# Designing a minibinder against an LTD domain-containing protein

The target is an LTD domain-containing protein from Nitrososphaerota.

Target sequence: MVAQMRHLRSYTIVSFLILILIGQTYSALGQAAPIANHVVINEADINPVGDDTKYPIDWVELYNPTASPVNVGGWTIGATTGLRQTYTMPSGTMLQSKQFLLVTYGPLWFPHAGAVIQLKSTSNTIIDQTPSLSDLQGGGGSWQRLDRWL

Starting binder: MAWLRRYRRSAGPEMNLEGRAFRQLDDGVWAQASYDPANRVYPVDVYEVVDGELVLRMIIPFDEDELADVPEEERLRAALDRAEEIFERLSR

Predicted complex (target, then binder):
Amino acid sequence: MVAQMRHLRSYTIVSFLILILIGQTYSALGQAAPIANHVVINEADINPVGDDTKYPIDWVELYNPTASPVNVGGWTIGATTGLRQTYTMPSGTMLQSKQFLLVTYGPLWFPHAGAVIQLKSTSNTIIDQTPSLSDLQGGGGSWQRLDRWL
Amino acid sequence: MAWLRRYRRSAGPEMNLEGRAFRQLDDGVWAQASYDPANRVYPVDVYEVVDGELVLRMIIPFDEDELADVPEEERLRAALDRAEEIFERLSR
């Protein structure tokens, strides 16, 4: 349906004002893009149940929302704070369009208070990061990225 | 982690091929253990078979130090055993 601007000039003025208001509202909401154009950190658990087992199982889930495969080999995942280990993706790791990839790592991959997890390219450019995360109790909950426009 | 639901199998065929070990973790789910000398880790890559293709779903790496007490010739099997435990835990 193509916009029919035959209706009275008051409709044209109202349509223009609506577009301005939508533009202002969209600018206020426009920082929340509906679909990212890069690989994202989709979900993470910095203190999963069973941290006191013999195998640390902190994990991060990556997602490629784009239409093209992405080579994530050599990219790193790590916290910005503390003396924590950084994981480097093996050379040749490909994340296909719409593919999820779960990565576990340890020991002490993330701090349990104030963790900001960063995904960085081979050039050390931040591709994505989480807000500051805390899970001092080690409950079964994880952090999830919300795709606000789906 | 939606693809992990309803997988609750712990044992299946195991193969060893030129520095890699393979184990079926569940119907249509395979693990490959290898050694990555550049990072000094034993990654266990978990694949799902989707329409006849292997899709990488999970990487469960073990630092070389985590397996230091395991004889070198047994480390790939140990990595598969530990990764299977993690896979089963996350599949609940």

All structures and binding outcomes here are computational predictions, not assay results.

## Step 1: L56A + R82Y

How would L56A + R82Y change engagement with the target?

Result: Predicted engagement is far weaker than with the starting binder, which remains the template, the best design so far.

Binder Leu56, on strand 5, packs against target Leu101 and makes a backbone hydrogen bond to target Gln99; Ala56 only grazes target Ile13. On binder helix 2, Arg82 brushes target Tyr55, whereas Tyr82 finds no steady partner. The binder shifts, gaining contacts at target Pro90 and Ser91 but losing packing on Ile57, Gln99 and Thr104. Losing leucine's hydrophobic anchor is a plausible cause, though neither mutation is tested alone.

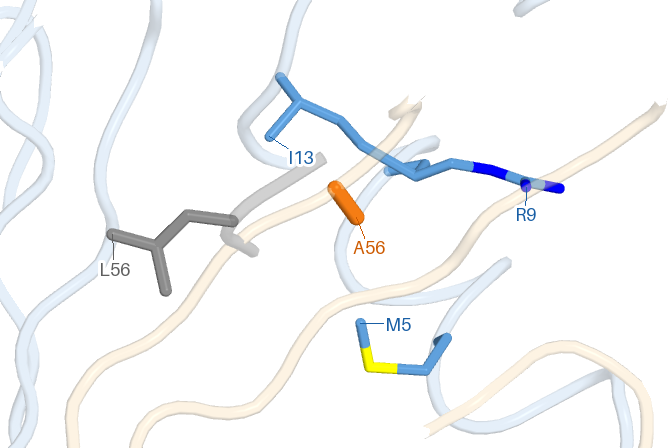
L56A near target Met5, Arg9 and Ile13, with the old binder laid onto the new pose (old side chain gray, new orange, target residues blue). Throughout, dashed lines are the polar contacts of just the one model drawn; a bond that most other predictions lack is treated as absent in the text.

## Step 2: D63I

Is D63I better, worse or the same as the template?

Result: About the same in predicted binding, so the template stays.

Binder Asp63, on strand 5, hydrogen-bonds to target Gln85 and Tyr105 and packs on that tyrosine. Isoleucine keeps only the packing, suggesting that nonpolar contact can stand in for those bonds.

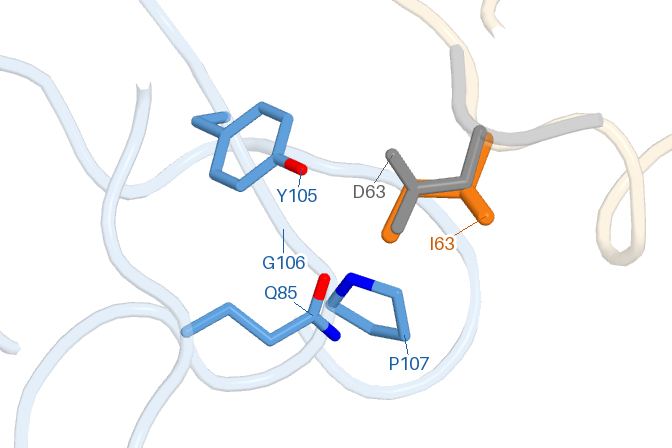
D63I beside target Gln85 and Tyr105.

## Step 3: I60E + D63N

What is the binding outcome of I60E + D63N?

Result: Predicted binding is severely impaired, and both mutations are dropped.

In the template, binder Ile60 packs on target Thr104, while Asp63 bonds to target Gln85 and Tyr105. The variant cannot be placed reliably, so its contacts are unknown. Putting a charge at a packing position may be the greater cost, but the two effects cannot be separated.

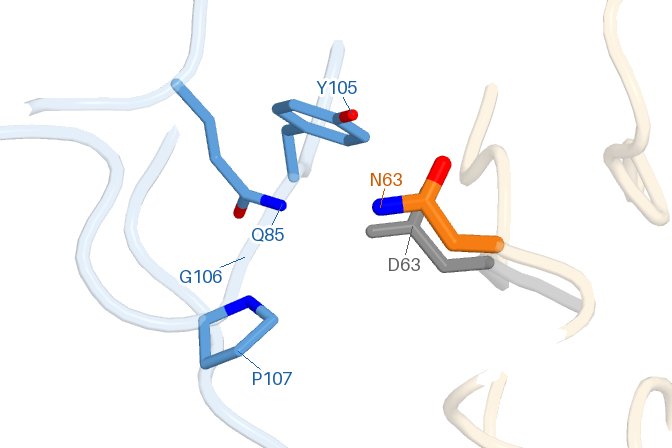
D63N laid onto the earlier pose, near target Gln85 and Tyr105.

## Step 4: I60V

Does I60V hurt or help binding?

Result: Neither, by prediction, and Ile60 stays.

Valine is one carbon shorter and, in a shifted pose, only skims target Thr104. Close packing here seems dispensable, at least with a nonpolar replacement.

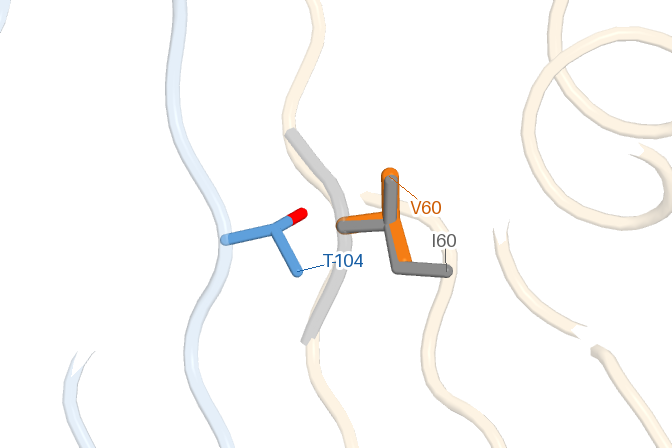
I60V beside target Thr104, with the old binder laid onto the new pose.

## Step 5: D36E + N39R

Would D36E + N39R disrupt binding?

Result: No, predicted binding improves, and this variant becomes the template.

Both positions lie in a binder loop. Asn39 packs on target Thr88, whereas the longer Arg39 hydrogen-bonds to its backbone. Glu36, like Asp36, just brushes target Pro90, and binder Asp63 loses its packing on target Tyr105. The new bond may help, but the gain belongs to the pair.

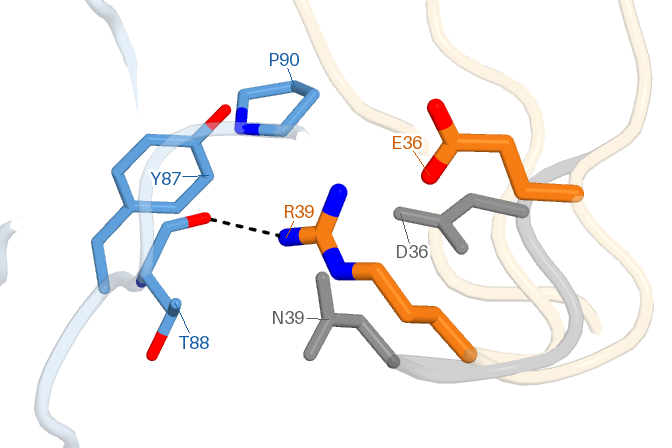
D36E + N39R near target Tyr87, Thr88 and Pro90.

## Step 6: I59V + D63F

How would I59V + D63F alter engagement?

Result: It greatly weakens modelled engagement and is discarded.

Binder Ile59 packs on target Leu101, and its backbone pairs with target Leu102 and Thr104. Val59 keeps the pairing but, as the pose shifts, packs on target Tyr87 and Val103 instead. Phe63 packs on target Gln85 and Tyr105, where Asp63 only grazes Tyr105. Either the lost Leu101 contact or the bulky ring could be responsible.

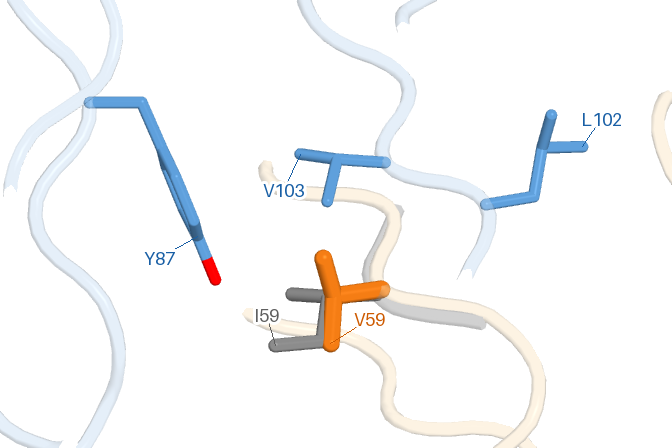
I59V near target Tyr87, Leu102 and Val103, with the old binder laid onto the new pose.

## Step 7: M58A + I86V

Is M58A + I86V better, worse or the same as the template?

Result: Worse in predicted binding, so the template stands.

Binder Ala58 packs on target Leu102, as Met58 does. On helix 2, Ile86 spans target Tyr55 and Ile57, but the shorter Val86 reaches only Ile57. Although binder Asp63 regains its packing on target Tyr105, the reduced helix contact may cost more.

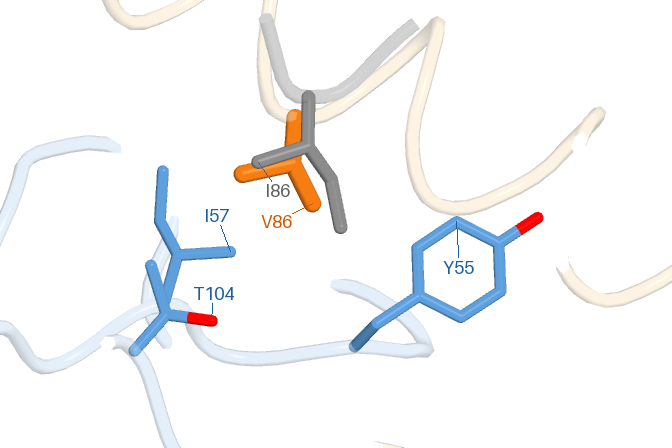
I86V near target Tyr55 and Ile57.

## Step 8: I59K + I60L

How does binding fare with I59K + I60L?

Result: It is predicted to be badly impaired, and neither mutation is kept.

In the template, binder Ile59 rests on target Leu101 while Ile60 lightly touches target Thr104. No trustworthy pose emerges for the variant. Leucine is a conservative swap, so the likelier problem is lysine's charge on a hydrophobic patch.

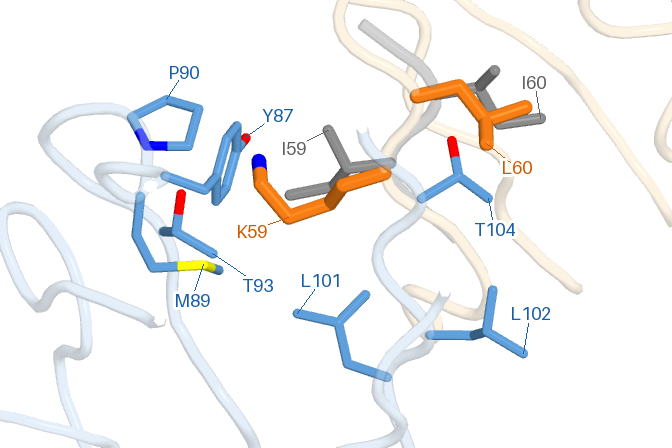
I59K + I60L laid onto the earlier pose, near target Met89, Leu101 and Thr104.

## Step 9: D45Q

Does D45Q help or hurt?

Result: It helps predicted binding and joins the template.

Asp45, on binder strand 4, has no stable target contact; neutral Gln45 grazes target Pro90. The pose shifts, and binder Glu36 and Pro43 now pack on that proline, while Arg39 trades its bond to target Thr88 for packing. Removing a charge may let this face settle against the nonpolar proline ring.

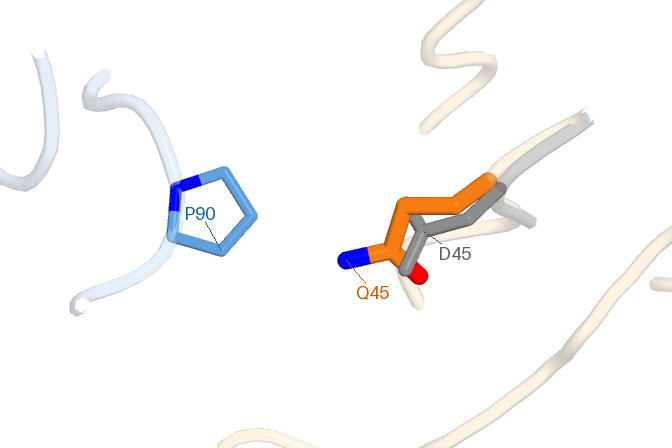
D45Q beside target Pro90, with the old binder laid onto the new pose.

## Step 10: E36D + Q45E

Would E36D + Q45E disrupt binding?

Result: Yes, predicted binding is heavily disrupted, and the template is retained.

Binder Glu36 packs on target Pro90, but the shorter Asp36 loses steady contact in a shifted pose. Glu45 grazes the proline as Gln45 does, yet restores a negative charge. Both lost reach and added charge may contribute.

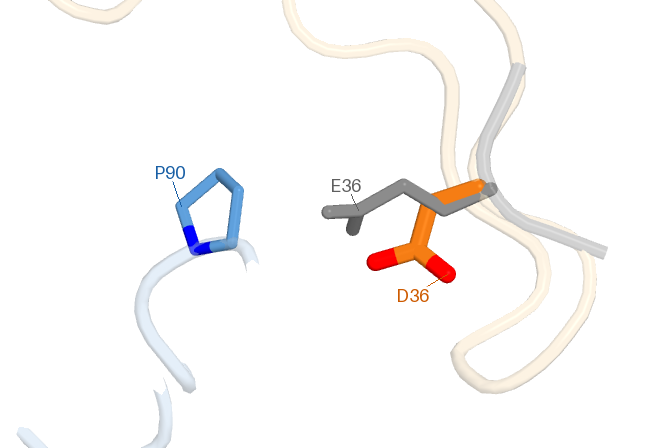
E36D near target Pro90, with the old binder laid onto the new pose.

## Step 11: M58A + R89Y

What would M58A + R89Y do to engagement?

Result: It strengthens predicted engagement, and both mutations enter the template.

Binder Arg89, on helix 2, only skims target Gly50, Asp51 and Ile57. With a shift in pose, Tyr89 hydrogen-bonds to the backbone of target Val49. Ala58 preserves the packing on target Leu102. Since M58A also appears in the unfavorable step 7, tyrosine is the likelier contributor, though it is not isolated.

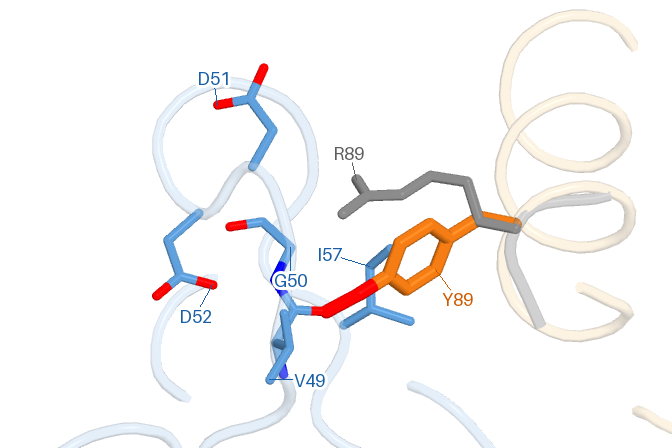
R89Y beside target Val49, Gly50, Asp51 and Ile57.

## Step 12: E85L

Is E85L better, worse or the same as the template?

Result: Much the same by prediction, so Glu85 stays.

Binder Glu85, on helix 2, forms a salt bridge with target Lys54 and a hydrogen bond to target Tyr55. Leucine gives up both and packs on Tyr55 as the pose shifts. Those polar bonds may add little, perhaps because water competes for them.

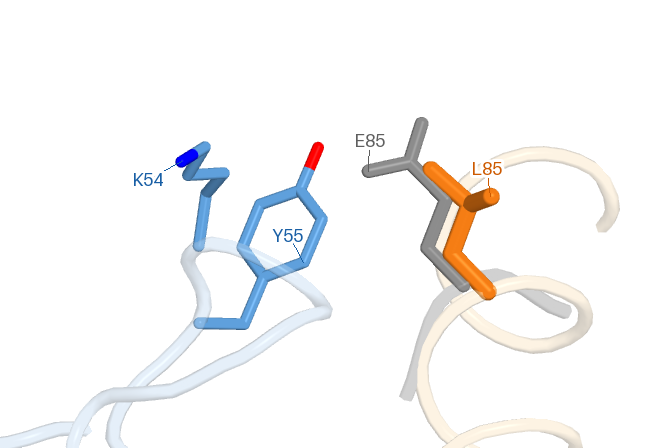
E85L beside target Lys54 and Tyr55.

## Step 13: E36D + A58L

What outcome follows from E36D + A58L?

Result: Predicted binding is impaired, and the pair is set aside.

The pose shifts, and binder Asp36 again lacks the packing that Glu36 makes on target Pro90. Leu58 contacts target Leu102, as alanine and methionine both do, which points tentatively to position 36.

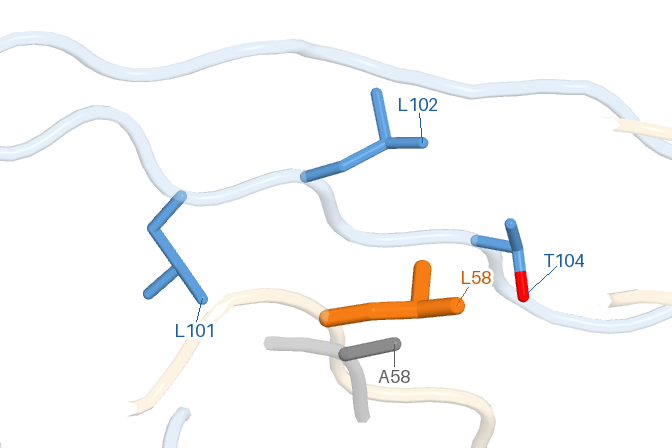
A58L near target Leu101, Leu102 and Thr104.

## Step 14: E36D + D63S

Does E36D + D63S hurt or help?

Result: It hurts predicted binding greatly, so the template is unchanged.

Binder Asp36 loses the contact with target Pro90, and little Ser63 loses both Asp63's hydrogen bond and its packing on target Tyr105. Unlike isoleucine in step 2, serine offers no steady contact in exchange, so the losses may add up.

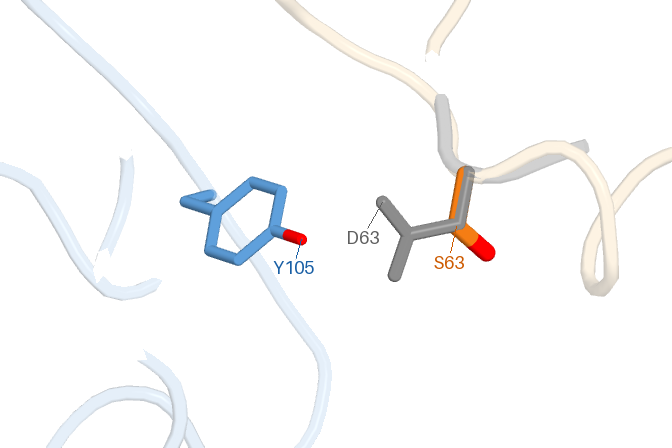
D63S near target Tyr105.

## Step 15: E85Q

Would E85Q disrupt binding?

Result: No, predicted binding looks largely undisturbed, and the template stays.

In a shifted pose, binder Gln85 loses glutamate's bonds to target Lys54 and Tyr55 and merely brushes the tyrosine. This reinforces the inference that the salt bridge is optional.

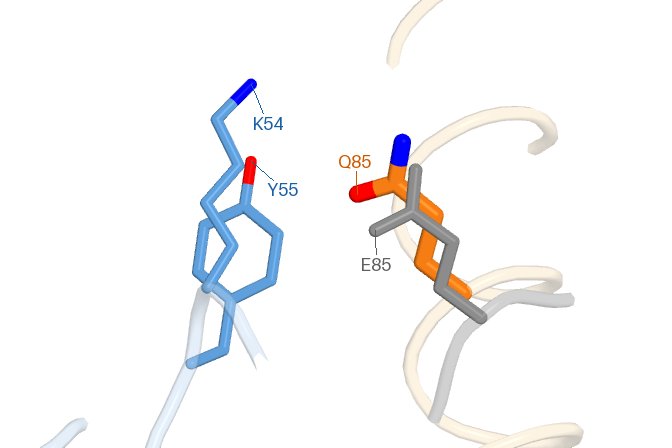
E85Q beside target Lys54 and Tyr55.

## Step 16: Y89H

How would Y89H affect engagement?

Result: Computed engagement is essentially unchanged, and Tyr89 is kept.

The pose shifts, and binder His89 only grazes target Val49, without tyrosine's hydrogen bond. That bond alone therefore seems unlikely to explain step 11; having a ring in place of arginine may matter more.

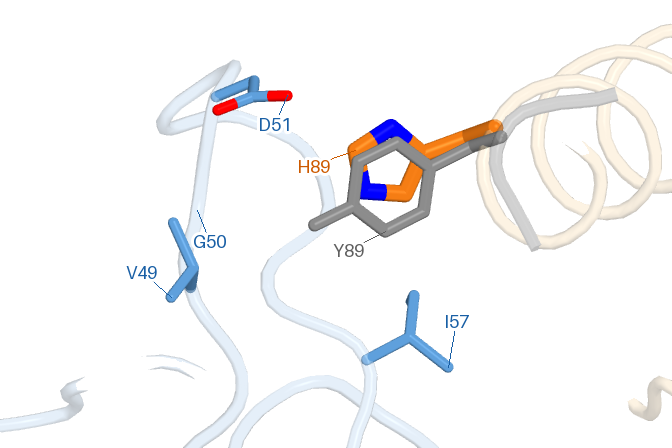
Y89H beside target Val49, Gly50, Asp51 and Ile57.

## Step 17: R39H + E85I

Is R39H + E85I better, worse or the same as the template?

Result: About the same in predicted binding, so neither is adopted.

Binder His39 packs on target Thr88, as arginine does. Ile85 replaces glutamate's polar bonds with packing on target Tyr55, and binder Glu36 gains a hydrogen bond to the backbone of target Ser91. Both mutated positions appear tolerant.

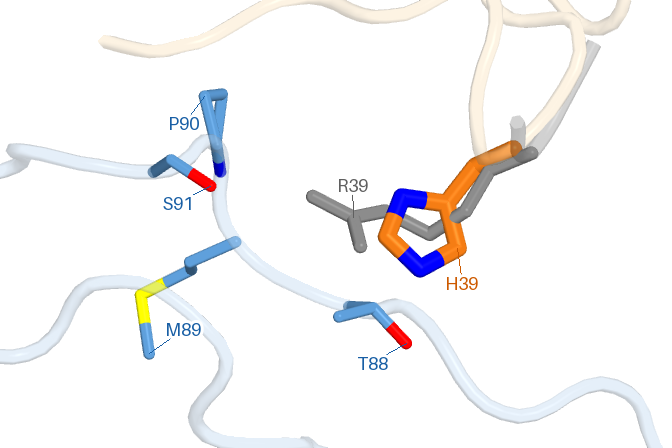
R39H near target Thr88, Met89 and Pro90.

## The resulting design

The best design comes from step 11 and carries D36E + N39R + D45Q + M58A + R89Y. Its predicted binding is far better than the starting binder's, with a confidently modelled interface.

Final binder: MAWLRRYRRSAGPEMNLEGRAFRQLDDGVWAQASYEPARRVYPVQVYEVVDGELVLRAIIPFDEDELADVPEEERLRAALDRAEEIFEYLSR

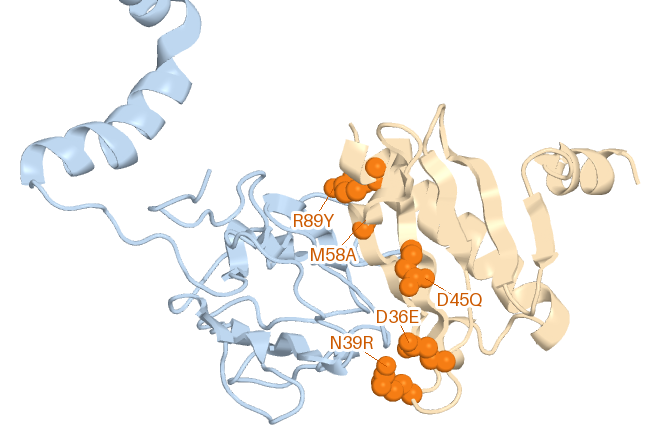
The final complex, with the target pale blue, the binder pale orange and the mutated side chains as orange spheres.

## What this target wants

The predictions favor a binder strand whose Arg57 and Ile59 pair backbones with target Leu102 and Thr104. Binder Leu56 and Ile59 supply hydrophobic packing on target Leu101, and Pro61 rests on target Tyr87, Thr104 and Tyr105. Binder position 58 can be small, 60 accepts isoleucine or valine, and 63 accepts aspartate or isoleucine against target Tyr105.

Around target Pro90, they favor the reach of binder Glu36 and a neutral Gln45, with arginine or histidine at 39. On the binder helix, they favor Ile86 across target Tyr55 and Ile57, and tyrosine or histidine at 89. Position 85 accepts charged, neutral polar or aliphatic side chains.

They argue against an acid at binder position 45, charges at 59 or 60, and shorter side chains at 36, 56, 59 or 86. Apart from position 45, these warnings rest only on paired mutations and are less certain.